Client: The target is cyanophycinase from Vagococcus carniphilus: MSIRYYFSWFDEGIPNNIATRLKKDVIEKKSLVLISGNPEEEVFESDLIVKKWFSEIGILFDEYHILNNKVTKKDMQNILTEASIIFLCGGYPKIQNEFLVENDLGNTIKSCNSIIIGASAGSMNMSFKWLSSKNTDQVVENTSVVKGIGLDDFYFCTKANQSITDKKLIDELNQNLHDTQTFIAIGESAIRIEDKEIGGYGEIYSLLNQNITKMSPSF

The starting minibinder, 67 residues long, is: MARGERSAAFKRLLRSELERFRERFGEAAYAELLRALWEEMQANEDGGIDEEEFRALMARQTAKQEQ

In silico complex, binder last:
């Protein structure tokens, strides 16, 4: 399994500490492949923002691709197999999930040697499972558990404006995902995984079986 | 990163200008604008776009819609 990065959302772009590690990780810069945050649009605003993030930190690629409803399954397969970085963009997590399933992209992404990165909705869909809930900032009437790609056996749960003392969120996670480790990331945060080694940036807590521990930062 | 493209102010300008264009000219024109923005970023040596380039693009796209 290749290197994986789970990002929250970065209002000012990729933080310097993360950028430094990412520059060290990226050996070949053949292509950046964006999995759209809203595949129903030909070009989605958040996809452009992610491309701009890489320009801002000085990582340039020979090719740039957006995978969305305008790209055939055959072309998606060819594009993904050549990717240096596969980036699951932020946007609409449920729509992106349906796109991933409909095109069977999860298996392809797992088999690639690319660095795999997700931000916001993209991080949710990289996870094993994620929670569609009002307490996780989803505009939904009912709580449900959604199956992600499962690049790792946890849920990366981002909360831009909440404290770890949010009992409604913790109770809901314990009720619906009690058997799944959840990393609760407060504010601008990231997790980097290489093999079995997990590194953290920002304020992150691990929740499993009602037990909460704070992750030590390593960036 | 000599380009100075990391300003929160420019990011806010970009979002507000895109939103204003969408409201004024509708979804089809907005889709064309985003496609043009992507192409401009692909053509630039640094893979991005600065404020001057963005404003020029917006002006060209606005003029196209007003024809």
């Amino acid at each position: 399994m290749s290197i994986r990065y789970y990002f929250s959302w970065f209002d000012e772009g990729i933080p310097n500490n993360i950028a430094t590690r990412l520059k060290k990780d990226v050996i070949e810069k053949k292509s950046l492949v964006l999995i759209s945050g809203n595949p129903e649009e030909e070009v989605f605003e958040s996809d452009l923002i992610v491309k701009k993030w890489f320009s801002e930190i000085g990582i340039l690629f020979d090719e740039y691709h957006i995978l969305n409803n305008k790209v055939t399954k055959k072309d998606m397969q060819n594009i993904l197999t050549e990717a240096s970085i596969i980036f699951l963009c932020g946007g609409y997590p449920k729509i992106q999930n349906e796109f991933l399933v409909e095109n069977d992209l999860g298996n392809t992404i797992k088999s690639c040697n690319s660095i795999i990165i997700g931000a916001s909705a993209g991080s949710m869909n990289m996870s094993f499972k994620w929670l569609s809930s009002k307490n996780t900032d989803q505009v939904v009437e009912n709580t449900s558990v959604v199956k992600g790609i499962g690049l790792d056996d946890f849920y990366f749960c981002t909360k831009a404006n909440q404290s770890i003392t949010d009992k409604k969120l913790i109770d809901e996670l314990n009720q619906n995902l009690h058997d799944t480790q959840t990393f609760i990331a407060i504010g601008e945060s990231a997790i980097r995984i290489e093999d079995k080694e997990i590194g953290g940036y920002g304020e992150i807590y691990s929740l499993l079986n009602q037990n909460i521990t704070k992750m030590s930062p390593s960036f | 990163m000599a380009r100075g493209e990391r300003s929160a102010a420019f990011k806010r300008l970009l979002r507000s200008e895109l939103e204003r264009f969408r409201e004024r000219f509708g979804e089809a024109a907005y889709a064309e604008l985003l496609r043009a923005l992507w192409e401009e970023m692909q053509a630039n040596e640094d893979g991005g776009i600065d404020e001057e380039e963005f404003r020029a693009l917006m002006a060209r796209q606005t003029a196209k819609q007003e024809q």

Where does it sit?

Consultant: Two binder helices and a loop lie against the target helix bearing Glu45, Leu48, Lys51, Lys52 and Glu56, with neighboring target loops and strands completing the site. All structures and outcomes here are computed, not measured.

Client: Does the binder's F10Y variant show enhanced affinity over the start?

Consultant: Yes, predicted affinity is enhanced. Either ring, in the binder's first helix, rests against target Lys52, and binder Ala8 now touches target Glu12. The added hydroxyl has no evident partner, so the reason is uncertain. This variant becomes the baseline.

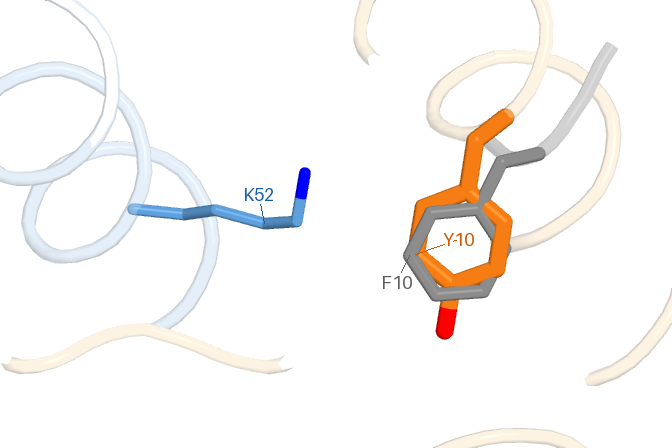
F10Y beside target Lys52, with the old side chain gray, the new one orange and target residues blue. These views use one predicted model apiece and draw its polar contacts as dashes; a bond that most other predictions lack is treated as absent in the text.

Client: Say what R12A, R22L, Y30E and I49D together do to the interaction.

Consultant: They loosen it greatly in the prediction, leaving no reliable placement. In the baseline, binder Arg12 forms a salt bridge with target Glu12, and binder Tyr30 hydrogen-bonds to target Glu45. Alanine cannot make that bridge, and glutamate could repel Glu45, but no single substitution can be blamed.

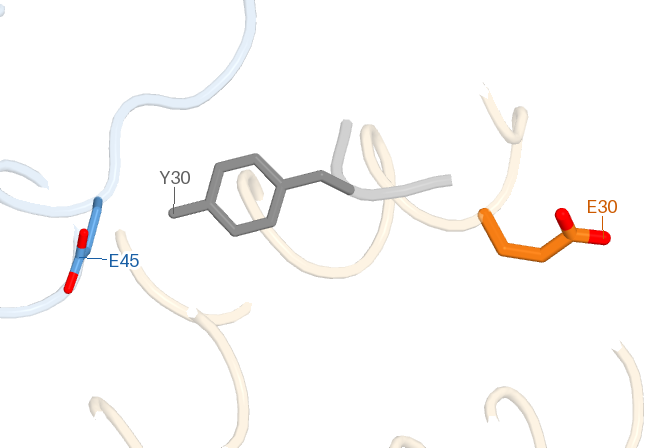
Y30E near target Glu45, overlaid on the baseline pose.

Client: Is K11R likely to hurt the interaction?

Consultant: Yes, it is predicted to hurt. Lys11, in the first helix, lies against target Glu12 and Glu56, bonding to the former's backbone and the latter's charge. Arginine keeps the salt bridge but switches to target Asp11's backbone and brings its positive charge near target Lys52, which may explain the decline. Binder Ala8 also loses its contact.

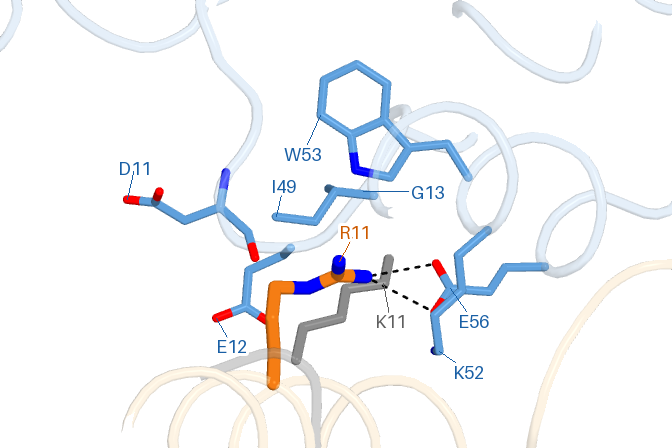
K11R among target Asp11, Glu12, Lys52 and Glu56.

Client: True or false: the variant with A8H, R12K, D46Y and G47E binds less tightly than the baseline.

Consultant: True, it is expected to bind far less tightly, with no dependable pose. The binder's loop residues Asp46 and Gly47 make backbone hydrogen bonds to target Ser55 and Lys51. Replacing glycine could distort that loop, though Ala8 and Arg12, both contacting target Glu12, change too.

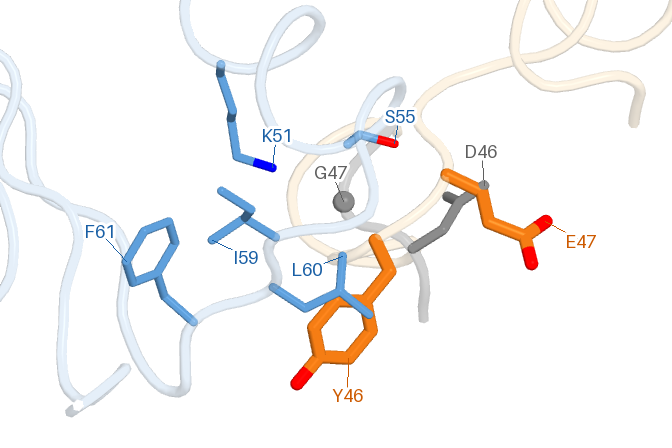
D46Y and G47E near target Lys51 and Ser55, overlaid on the baseline pose.

Client: If we make Y30D, do we lose affinity?

Consultant: Yes, predicted affinity falls sharply, and the binder's position becomes uncertain. Tyr30 reaches from the second helix to hydrogen-bond with target Glu45. Aspartate is much shorter, negatively charged and poor at forming helices, any of which could matter.

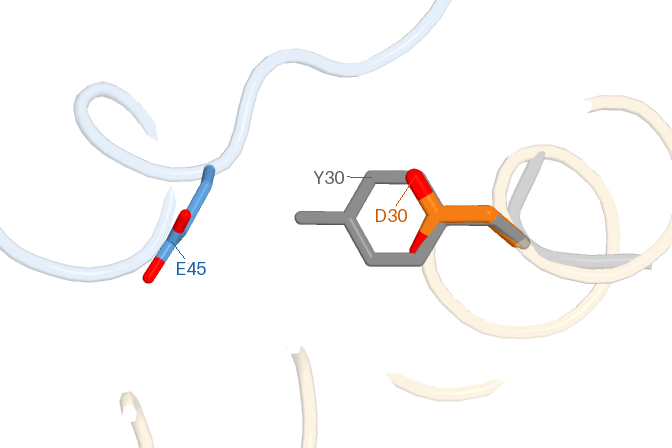
Y30D near target Glu45, overlaid on the baseline pose.

Client: Would R22N be a step backward?

Consultant: Yes, modelled binding worsens greatly, with no trustworthy complex. Arg22, in the first helix, has no consistent target partner, so contacts don't explain this. Asparagine may weaken the helix, or the acidic surface nearby may favor a positive charge.

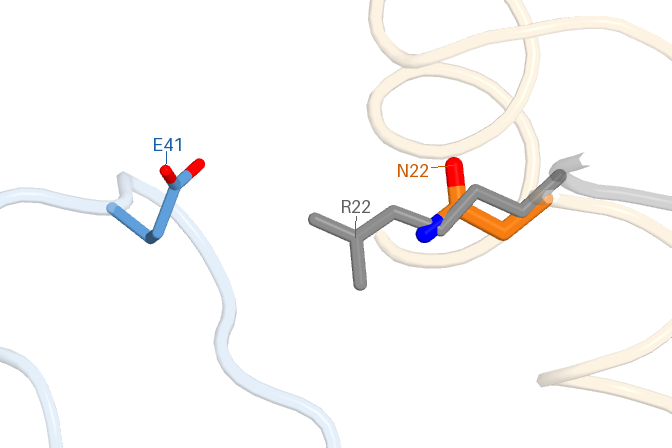
R22N with target Glu41.

Client: Does combining R3I, R15Q, L34I and L37F enhance affinity?

Consultant: No, computed affinity is greatly diminished, and no clear pose emerges. In the baseline, binder Arg15 touches target Ile49, while binder Leu34 and Leu37 cover target Leu48, with Leu34 also reaching target Val43. Different branching and a bulky ring could spoil that hydrophobic fit, but the effects are inseparable here.

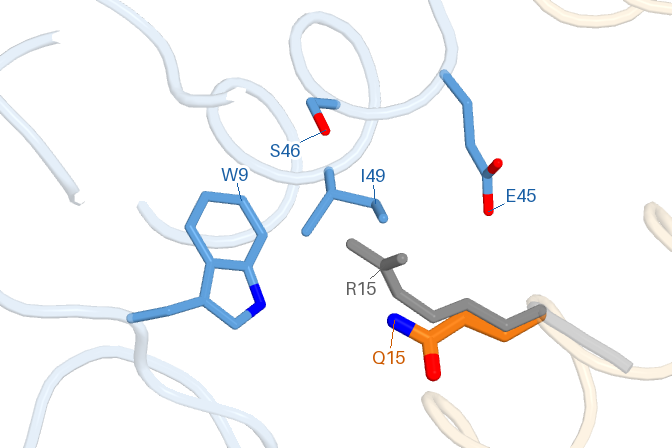
R15Q near target Glu45 and Ile49, overlaid on the baseline pose.

Client: What does R3I alone do to the interaction?

Consultant: It loosens the predicted interaction, though less than the combination does. Neither residue at this position in the binder's N-terminal loop keeps hold of the target. Binder Tyr10 loses its contact with target Lys52, which suggests an indirect effect.

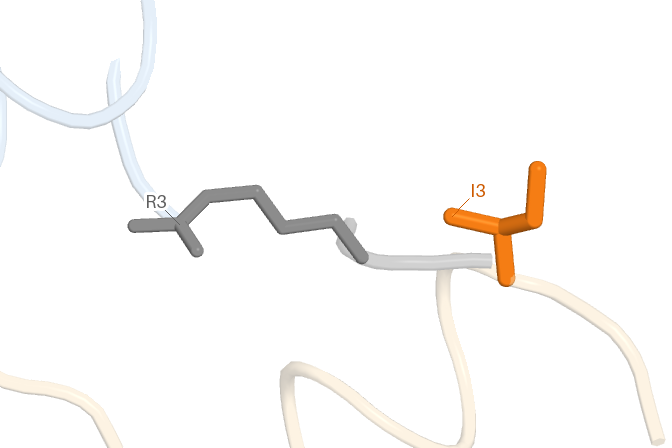
R3I, with the baseline overlaid on the variant's pose and no target residue close enough to draw.

Client: Are R3T, R12H, L34W and W38V together likely to hurt?

Consultant: Yes, they are predicted to hurt badly, leaving the placement unresolved. Trp38, in the binder's second helix, spans the target's Leu34, Val43, Leu48, Lys51, Tyr64 and Ile66. Valine would cover much less, and tryptophan at binder position 34 might crowd its neighbors. Both arginine replacements could also contribute.

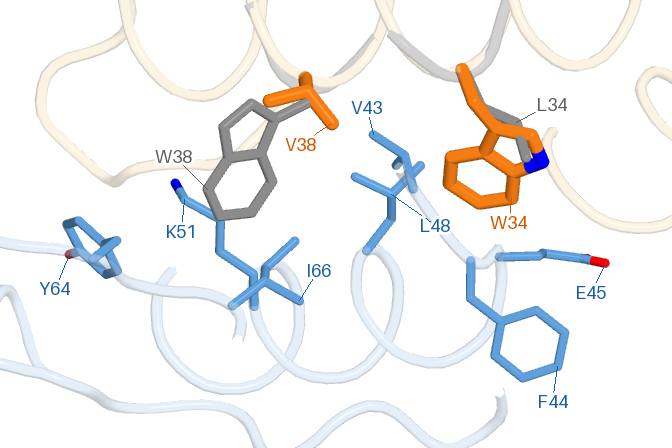
W38V and L34W near target Val43, Leu48 and Tyr64, overlaid on the baseline pose.

Client: True or false: R15N, R22I, Y30M and L34E together make binding less tight.

Consultant: True, far less tight by prediction, with no credible pose. Methionine lacks the hydroxyl that binder Tyr30 offers target Glu45, and glutamate would put a charge against the hydrophobic target Val43 and Leu48. Both are plausible costs, as is losing two arginines from the first helix.

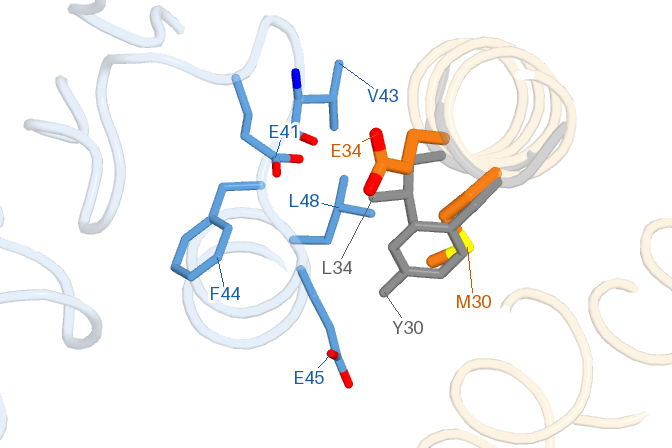
L34E and Y30M near target Val43, Glu45 and Leu48, overlaid on the baseline pose.

Client: If we make L34Y, R35M, L37M and G47L, do we lose affinity?

Consultant: Yes, expected affinity drops steeply, and no convincing complex forms. Methionine cannot reproduce binder Arg35's salt bridge with target Glu42. Both leucines over target Leu48 also change, along with the loop glycine bonded to target Lys51, so the cause remains open.

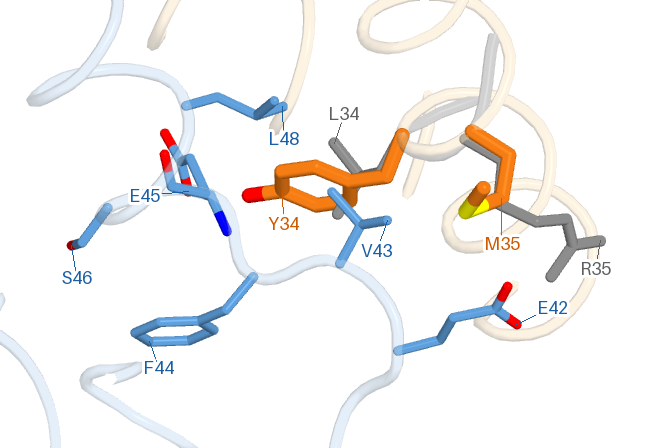
L34Y and R35M near target Glu42, Val43 and Leu48, overlaid on the baseline pose.

Client: Would W38M be a step backward?

Consultant: Yes, a large one in the prediction, with the binder no longer reliably placed. Methionine is hydrophobic too, but slender and flexible. The patch around target Val43, Tyr64 and Ile66 seems to need the breadth of tryptophan's flat rings.

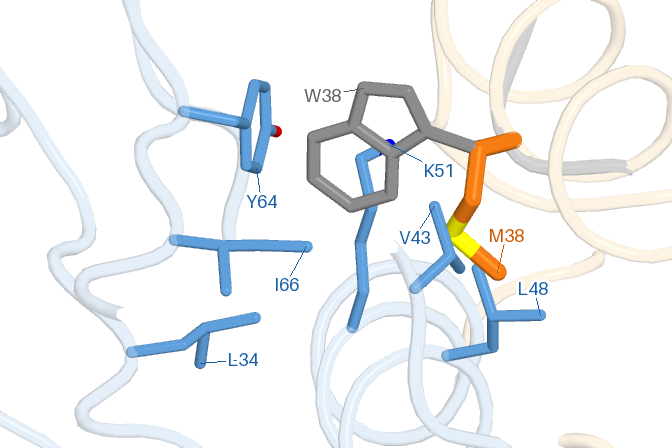
W38M near target Val43, Lys51, Tyr64 and Ile66, overlaid on the baseline pose.

Client: Does S7F enhance affinity over the baseline?

Consultant: No, predicted affinity is diminished. Neither serine nor phenylalanine, in the loop before the first helix, makes a lasting target contact. Neighboring Ala8 loses touch with target Glu12, perhaps because the ring disturbs the loop.

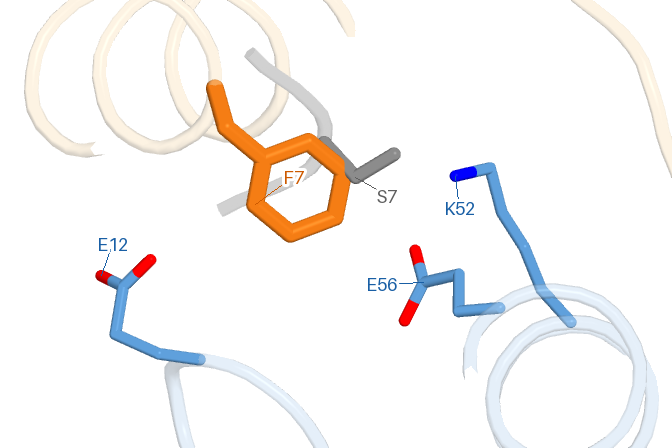
S7F with target Glu12, Lys52 and Glu56.

Client: Say what E5F, Y10F, K11W and Q42N together do.

Consultant: They tighten the predicted interaction greatly. Binder Trp11 gives up lysine's salt bridge and backbone bond, but still touches target Glu12 and Glu56, hydrogen-bonds to the latter, and spreads across target Gly13, Ile49, Lys52 and Trp53. That wider coverage is a likely explanation, though no variant isolates it.

Binder Phe5 stays clear of the target, the restored Phe10 still meets target Lys52, and Asn42 only grazes target Lys51 and Tyr64, where glutamine hydrogen-bonded to Lys51. All four substitutions enter the new baseline.

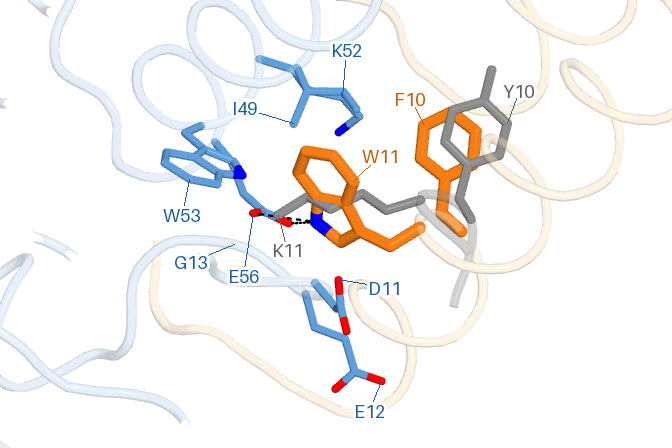
K11W and Y10F among target Glu12, Gly13, Ile49, Lys52, Trp53 and Glu56.

Client: Is L14F likely to hurt the interaction?

Consultant: No, it is predicted to help. Both residues lie against target Lys52 from the first helix, but a flat ring may cover the lysine's hydrocarbon stem better. Binder Trp38 also gains contact with target Val43. Phe14 joins the baseline.

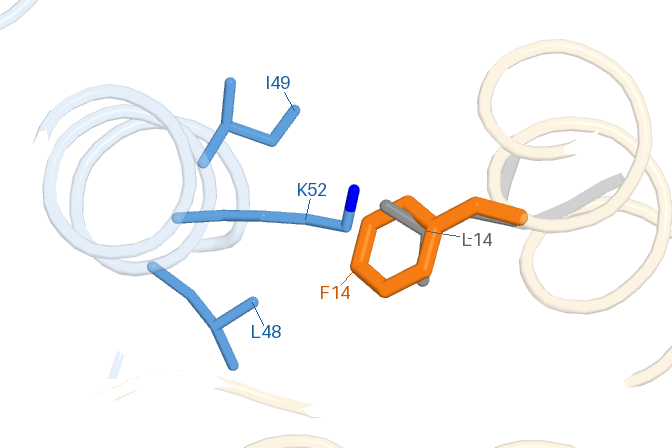
L14F beside target Leu48, Ile49 and Lys52.

Client: True or false: the variant with R6K, F14L, R15M and R35H binds less tightly than the baseline.

Consultant: True, modelled binding is far weaker, and the pose shifts. Binder Leu14 falls away from target Lys52, consistent with the previous variant, and Lys6 loses arginine's faint contacts. Binder Met15 touches target Glu45 instead of bonding to target Asp11's backbone, while His35 offers target Glu42 a hydrogen bond in place of a salt bridge.

Binder Phe10 also leaves target Lys52, and Trp11 leaves target Glu12 and Gly13. New contacts from binder Tyr30 and Asn42 apparently cannot compensate, though the blame cannot be divided among the substitutions.

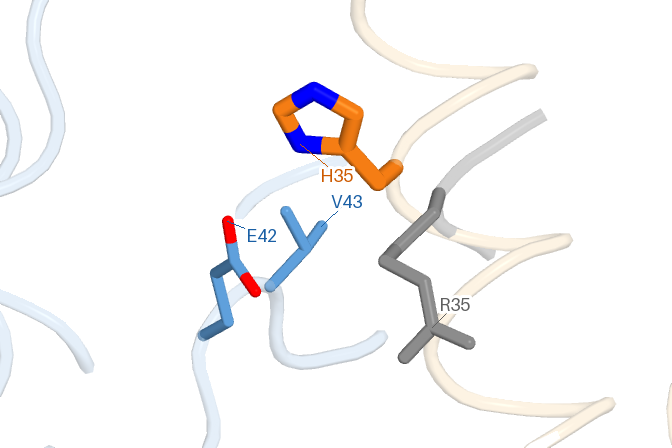
R35H beside target Glu42 and Val43.

Client: Which design comes out best overall?

Consultant: The one carrying E5F, K11W, L14F and Q42N, predicted to bind far better than the start, with a confidently modelled interface: MARGFRSAAFWRLFRSELERFRERFGEAAYAELLRALWEEMNANEDGGIDEEEFRALMARQTAKQEQ

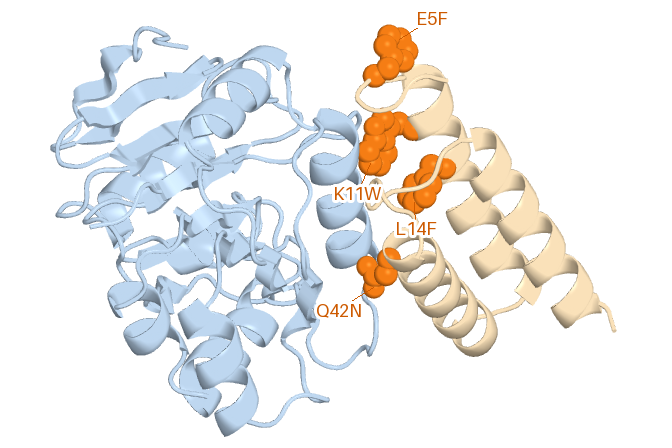
The final complex, with the target pale blue, the binder pale orange and side chains differing from the start as orange spheres.

Client: What does this target want from a binder?

Consultant: The predictions favor broad aromatic side chains in two places. On the first helix, binder Trp11 covers the surface between target Glu12, Ile49 and Trp53, while Phe10 and Phe14 lie against target Lys52. On the second, Trp38 covers the patch around target Tyr64 and Ile66, with binder Leu34, Leu37 and Met41 providing hydrophobic cover for target Leu48.

Polar contacts border these patches: binder Tyr30 to target Glu45, Arg35 to target Glu42, Arg15 to target Asp11's backbone, and Asn42, in the final model, to target Lys51. The backbone of binder Asp46, Gly47 and Gly48 bonds to target Lys51 and Ser55. Support for preserving the leucines, Arg15, Arg35 and that loop comes only from contacts and combined variants.

Single substitutions argue against methionine at 38, aspartate at 30 and arginine at 11. The predictions also disfavor R3I, S7F and especially R22N, so a binder position without a target partner is not necessarily free to change.